User: Which surface of the addiction module antidote protein from Alphaproteobacteria does this nanobody cover?

Target: MTMPLETTRFDILDYLKTPEDRLAYIEAAFEDGDPALITHALGDVARSIGMTAVAKEAGVTREALYKALSEKGDPRLSTLLGVTKALGLQLDVKPIGPGSLGA

Starting nanobody: QLQLVESGGGLVQAGGSMRLSCAASGTPRLLMMGWHRQAPGKQRELVAKIMLGTTDYDDSVKGRFTISRDNTKNTVYLQMNSLKVEDTAVYYCAAILLTRTGVEYWGQGTQVTVSS

Structure prediction before any mutation:
């Protein structure tokens, strides 16, 4: 029987103070590929910068941005691209391996 | 379920070196691993962390401590050089899961004692 680990709550924003940390977090979420992780990570980074400023740059209301970047958000592609551009990011596509298509 | 297994602590003379290890198992993806320490009567404080491609250190250990990660084993190391009596503390491995970023997990801690 393993002992349960101690846990504490924290604010992820305490770990998102530099552009490098923000990028690393977003890259990890996209590499994982779960849409809920992606919207959550983008939301955390947007909050670390300022939701109002990010919404303005992305061309959406603050309320729409908040909803889109929640774990349950499902933003339109245009919204996602507007957000990533507002964060100074450009999405790029890499192959993940053979056999993903077909069968 | 996540397990964190710390090793490497003990007694060392001032000026000496010590290497701590923490192996994470049973885990999906980690966002961050790191080391905190707690001296008697003080709050737990960050010593060093590694978050994917970035490292960060408390100013009191810069140039003396080095955090590194074995990318294949989810294991983090803390190499501690030029140890001082004030480095005496319980050292805790810490981890944050990519899938649950509001919660930090802690190992059971390993004592590091630096004698003069």
């Amino acid at each position: 029987m393993t002992m349960p680990l101690e846990t504490t709550r924290f604010d992820i924003l305490d770990y998102l103070k530099t552009p490098e940390d923000r990028l690393a977090y977003i890259e990890a979420a996209f590499e994982d590929g779960d849409p809920a992780l992606i919207t959550h990570a983008l939301g955390d980074v947007a909050r670390s910068i300022g939701m109002t400023a990010v919404a303005k740059e992305a061309g959406v209301t603050r309320e729409a941005l908040y909803k889109a970047l929640s774990e349950k958000g499902d933003p339109r592609l245009s919204t996602l691209l507007g957000v990533t551009k507002a964060l100074g990011l450009q999405l790029d596509v890499k192959p993940i391996g053979p056999g993903s298509l077909g069968a | 379920q996540l397990q964190l297994v710390e090793s490497g602590g003990g007694l060392v003379q001032a000026g000496g070196s010590m290497r701590l290890s923490c192996a994470a198992s049973g885990t999906p993806r980690l966002l961050m691993m790191g080391w905190h320490r707690q001296a008697p009567g003080k709050q737990r404080e960050l010593v060093a962390k590694i978050m994917l491609g970035t490292t960060d250190y408390d100013d009191s250990v810069k140039g003396r401590f080095t955090i590194s990660r074995d990318n294949t084993k989810n294991t983090v190391y803390l190499q501690m050089n030029s140890l001082k009596v004030e480095d005496t503390a319980v050292y805790y491995c810490a981890a944050i899961l990519l899938t649950r970023t509001g919660v930090e997990y802690w190992g059971q801690g390993t004592q590091v004692t630096v004698s003069s």

Model: It covers an N-terminal strand and the neighboring helices. Structures here are modeled, so every effect on binding is a prediction, not a measurement. Numbering runs sequentially along each chain. Edited residues are the binder's, and the partners they touch are the target's.

User: What does I96V/G102L/Y105R do?

Model: In CDR3, I96 touches target F10 and Y15, G102 pairs backbones with F10, and Y105 covers L5 and T7. The variant comes out behind the start in the prediction. The pose shifts, and of those contacts only position 96's with F10 survives. L102 reaches I12 and Y25, apparently too little compensation.

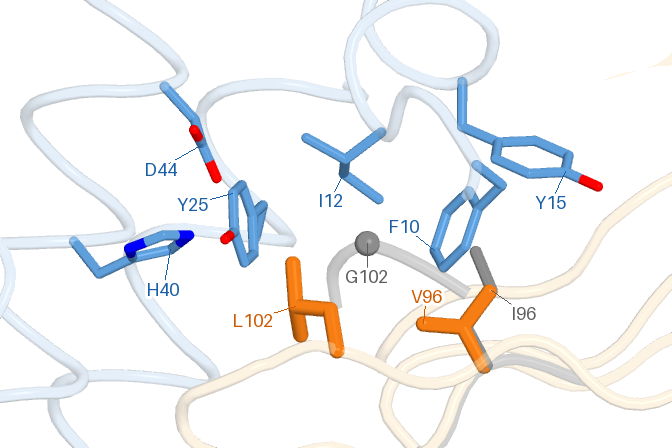
G102L/I96V near target F10, I12 and Y25, with the old binder overlaid on the new pose: old side chains gray, new orange, target blue. The close-ups each come from a single predicted structure, whose polar contacts are dashed; some don't hold up in repeat predictions, and the text doesn't count them.

User: And G102T/V103A/E104T?

Model: These CDR3 residues follow the strand, meeting F10, T7 and T8. Predicted affinity is about unchanged, so the start remains the current lead. Packing thins but both backbone hydrogen bonds persist, suggesting that the pairing tolerates some side-chain variation.

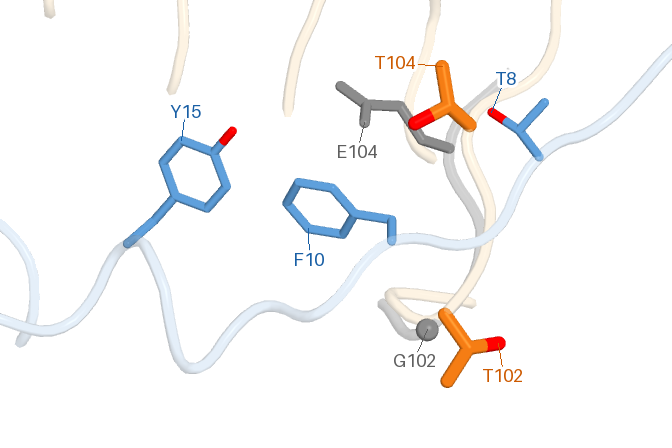
E104T/G102T beside target T8 and F10.

User: What about L31Y/T54R/T101L/G102S?

Model: CDR1's L31 touches Y25, CDR2's T54 meets E20 and D21, T101 contacts I12 and Y25, and G102 bonds to F10. This step is expected to reduce affinity. R54 gains a salt bridge to D21 and Y31 takes over I12, so the contacts offer no clear explanation.

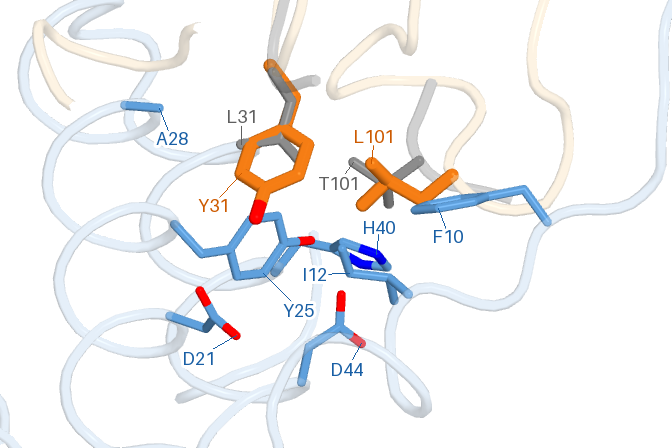
T101L/L31Y near target I12 and Y25.

User: How does R29K/T54F/T101V/G102K fare?

Model: CDR1's R29 rests on D32, while the others meet E20, D21, I12, Y25 and F10. It falls far behind in the prediction. No reliable pose emerges, leaving the cause unresolved.

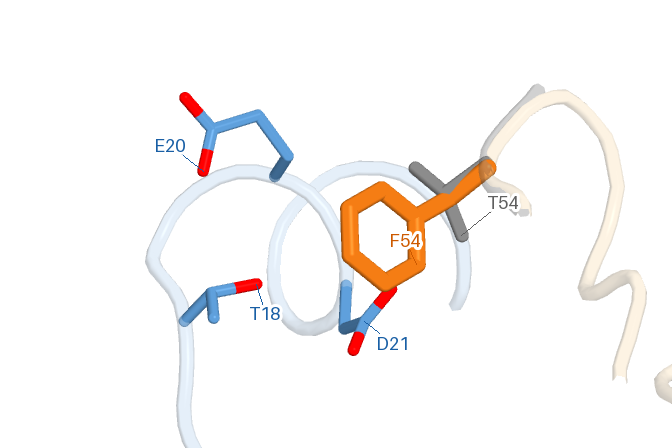
T54F overlaid on the earlier pose, near target E20 and D21.

User: And R29N/L98V/T101Q?

Model: R29 touches D32, T101 touches I12 and Y25, and CDR3's L98 spans Y25, A28, D32 and L37. The edits are expected to reduce affinity. Q101 hydrogen-bonds to Y25, but N29 only grazes D32 and V98 keeps just A28, so lost helix packing may be responsible.

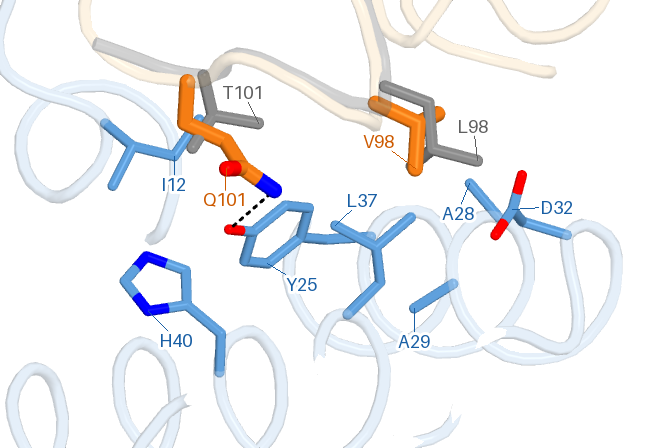
L98V/T101Q near target Y25, A28 and L37.

User: What happens with T54V/R100I/G102D/V103I?

Model: T54 meets E20 and D21, G102 bonds to F10, V103 touches T7, and CDR3's R100 has no steady partner. This comes out ahead in the prediction and becomes the current lead. I100 nestles against A36, L37, H40 and E71, its backbone bonding to H40, while D102 adds F10 packing. These gains plausibly outweigh lost contacts with D21, I12 and Y25, though no edit is isolated.

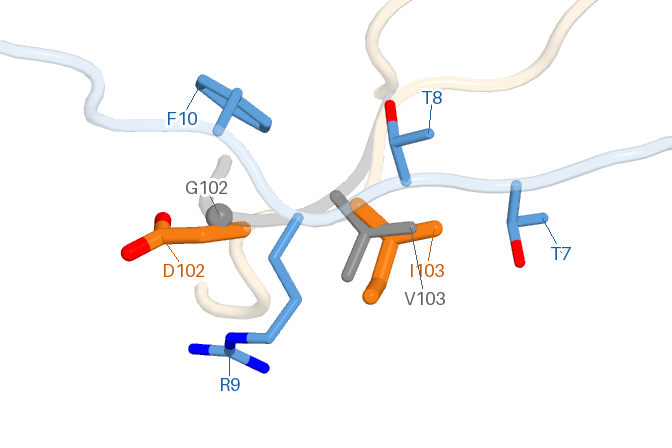
G102D/V103I along target T7 to F10.

User: What about L31V/I96Q/L98W?

Model: L31 touches Y25, I96 meets F10 and Y15, and L98 contacts A28, D32 and L37. This is expected to reduce affinity sharply. W98 reaches Y25 and A29, but Q96 loses Y15 and CDR2 sheds contacts, perhaps displaced by tryptophan's bulk.

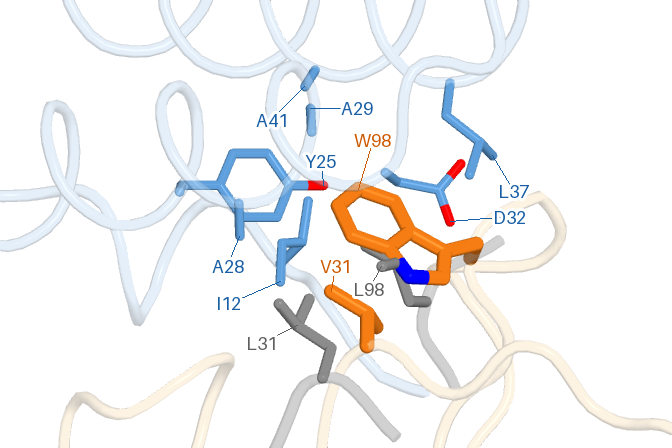
L98W/L31V near target Y25, A29 and L37.

User: And L31I/K49Y/I96D?

Model: L31 and I96 cover the target's aromatic rings, while CDR2's K49 touches Y15 and salt-bridges D21. The variant lands far behind in the prediction, without a dependable pose. Removing the bridge and placing a charge against F10 could both hurt.

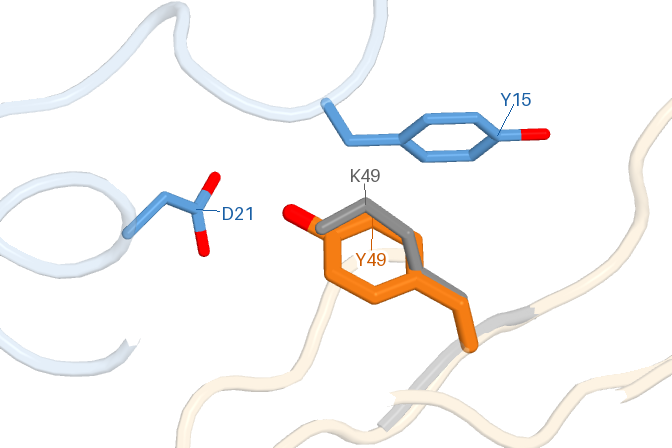
K49Y overlaid on the earlier pose, beside target Y15 and D21.

User: What does I100R/D102T/I103P do?

Model: I100 occupies the patch around L37 and H40, D102 pairs with F10, and I103 touches T7. It is expected to reduce affinity greatly. The pose is uncertain, but arginine may forfeit the patch and proline may distort the strand.

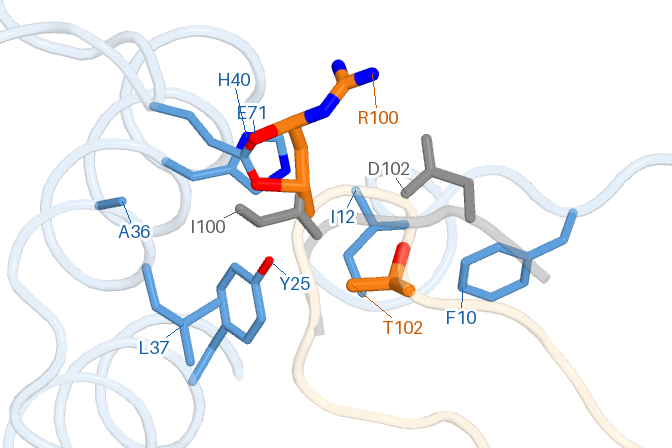
I100R/D102T with target F10, L37 and H40.

User: How about R29Y/M51K/E104N?

Model: R29 grazes D32, CDR2's M51 touches D21, and E104 meets T8, F10 and Y15. This comes out far behind in the prediction. There is no trustworthy pose to show why.

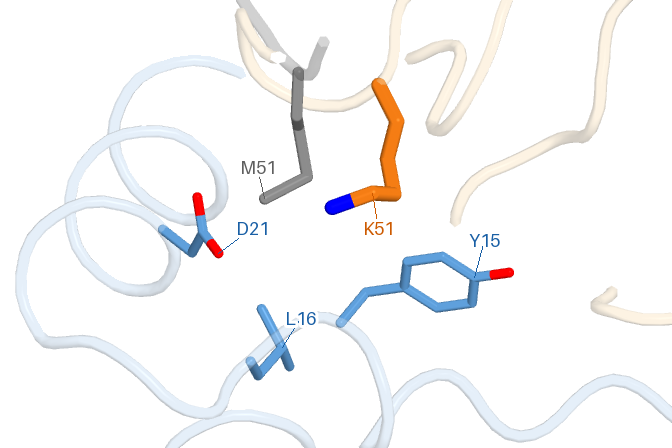
M51K near target Y15, L16 and D21.

User: And L52I/I96T/I103T?

Model: CDR2's L52 covers A24 and A28, I96 meets F10 and Y15, and I103 touches T7. The prediction is roughly level, so the current lead stays. T96 loses Y15 and binder I100 loses A36 and H40, possibly offset by new CDR3 contacts with A29, L37 and I12.

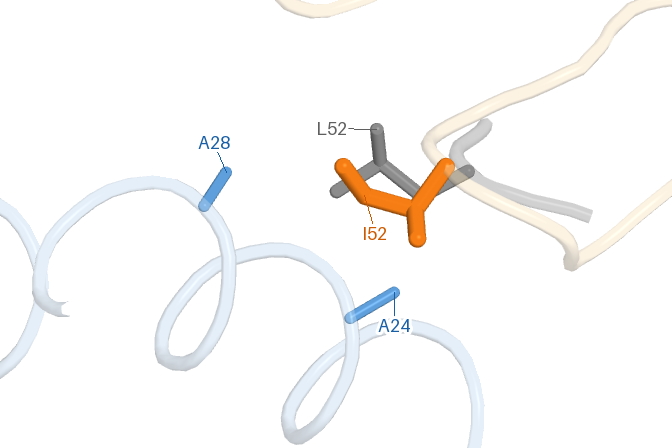
L52I beside target A24 and A28.

User: What comes of L30I/M51L/L52V?

Model: CDR1's L30 lacks a steady partner, M51 touches D21, and L52 covers A24 and A28. This step is expected to enhance affinity and is carried forward. I30 stays unengaged, V52 keeps A24, and L51 moves onto A24 and Y25, which may suit a nonpolar side chain better than aspartate does.

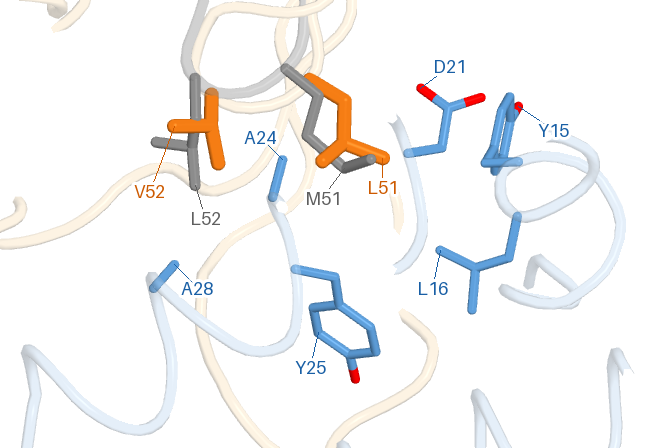
M51L/L52V near target D21, A24 and Y25.

User: And L98F/T99I/D102F/E104S?

Model: L98 touches A28 and L37, T99 skims L37 and H40, and D102 and E104 pair with the strand. The result is far behind in the prediction. Pairing survives and F98 gains contacts, but binder I100 loses L37 and H40, perhaps crowded by its larger neighbors.

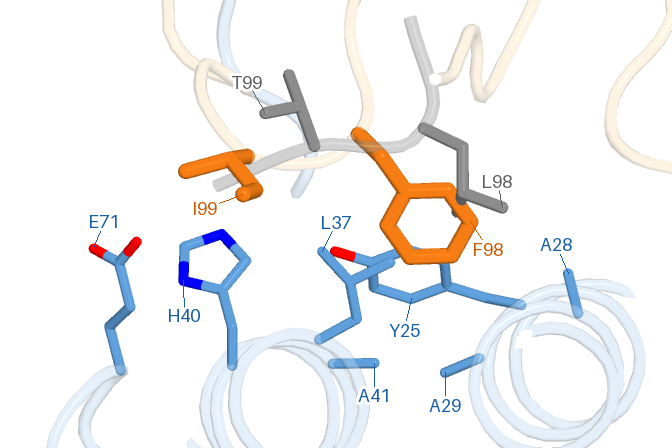
L98F/T99I near target A28, L37 and H40.

User: What about L31F/L51Y/I103H?

Model: L31 touches Y25, L51 meets A24 and Y25, and I103 rests on T7. These edits are expected to reduce affinity substantially. Y51 hydrogen-bonds to D21 while binder K49 loses its salt bridge there, suggesting competition for that carboxylate.

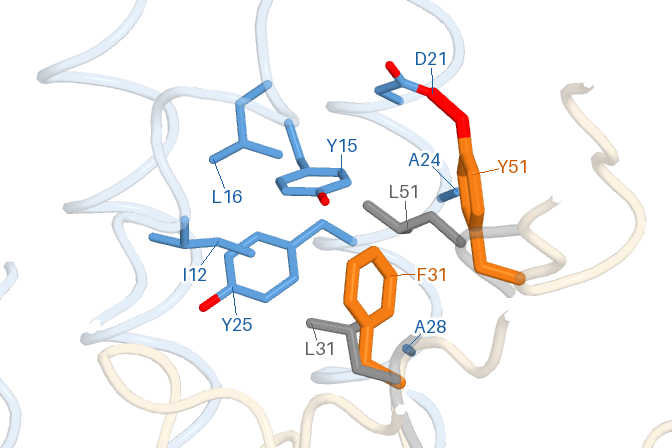
L51Y/L31F near target I12, D21 and Y25.

User: How does R29K/T55I/E104I fare?

Model: R29 brushes A28, E31 and D32, CDR2's T55 has no stable contact, and E104 bonds to T8 and touches F10. This comes out ahead in the prediction, becoming the current lead. K29 salt-bridges D32, and I55 remains unengaged. I104 keeps the backbone bond and covers F10 and Y15, while binder H36 and L46 also reach Y15. Both charge pairing and aromatic burial may contribute.

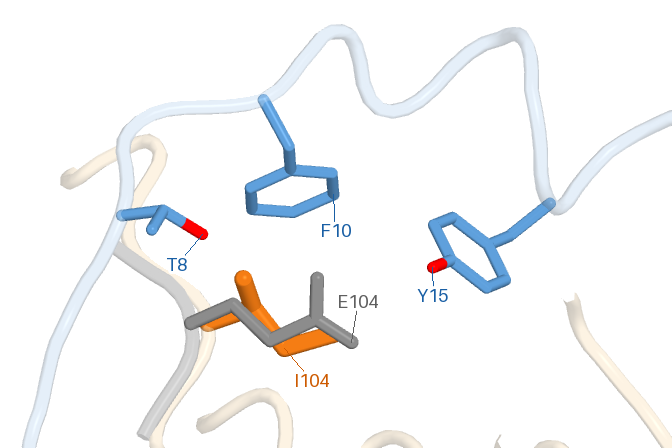
E104I beside target T8, F10 and Y15.

User: And D102T/I103P/I104T?

Model: These residues line T7 through F10, with I104 also touching Y15. The step is expected to reduce affinity. Both backbone bonds vanish. Threonines at 102 and 104 preserve them in an earlier variant, so proline's constrained backbone is the likelier cause.

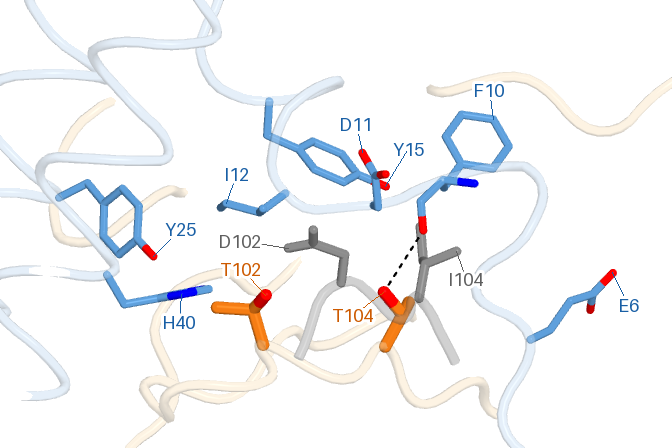
I104T/D102T near target F10 and Y15.

User: Which design is best overall?

Model: The one combining T54V/R100I/G102D/V103I, L30I/M51L/L52V and R29K/T55I/E104I comes out far ahead of the start in the prediction, with a confidently modeled interface.

Final nanobody: QLQLVESGGGLVQAGGSMRLSCAASGTPKILMMGWHRQAPGKQRELVAKILVGVIDYDDSVKGRFTISRDNTKNTVYLQMNSLKVEDTAVYYCAAILLTITDIIYWGQGTQVTVSS

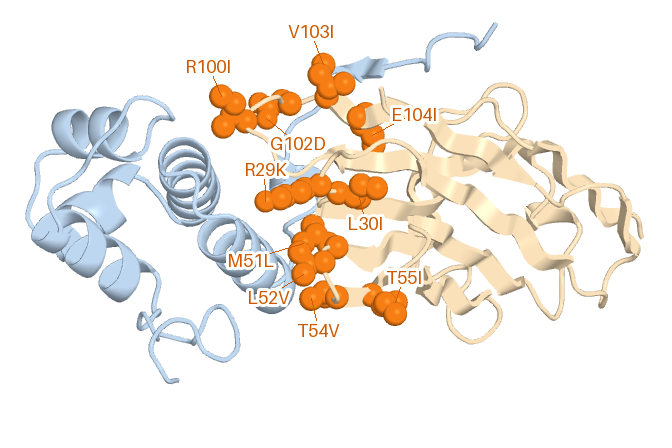
The final complex, target pale blue and binder pale orange, with side chains changed from the start as orange spheres.

User: What does this target want from a binder?

Model: The predictions favor backbone pairing from binder positions 102, 104 and 106 to target F10, T8 and E6. Around it they favor medium-sized nonpolar side chains: I96 and I104 over F10 and Y15, L98 and I100 around L37, and leucine or valine at 51, 52 and 54. Positive charges at binder 29, 44 and 49 complement target D32, D21 and E6.

Variants with proline at 103, aromatics at 31 or 98, or tyrosine at 49 or 51 all fall behind. Those choices look worth avoiding, although each appears only alongside other edits.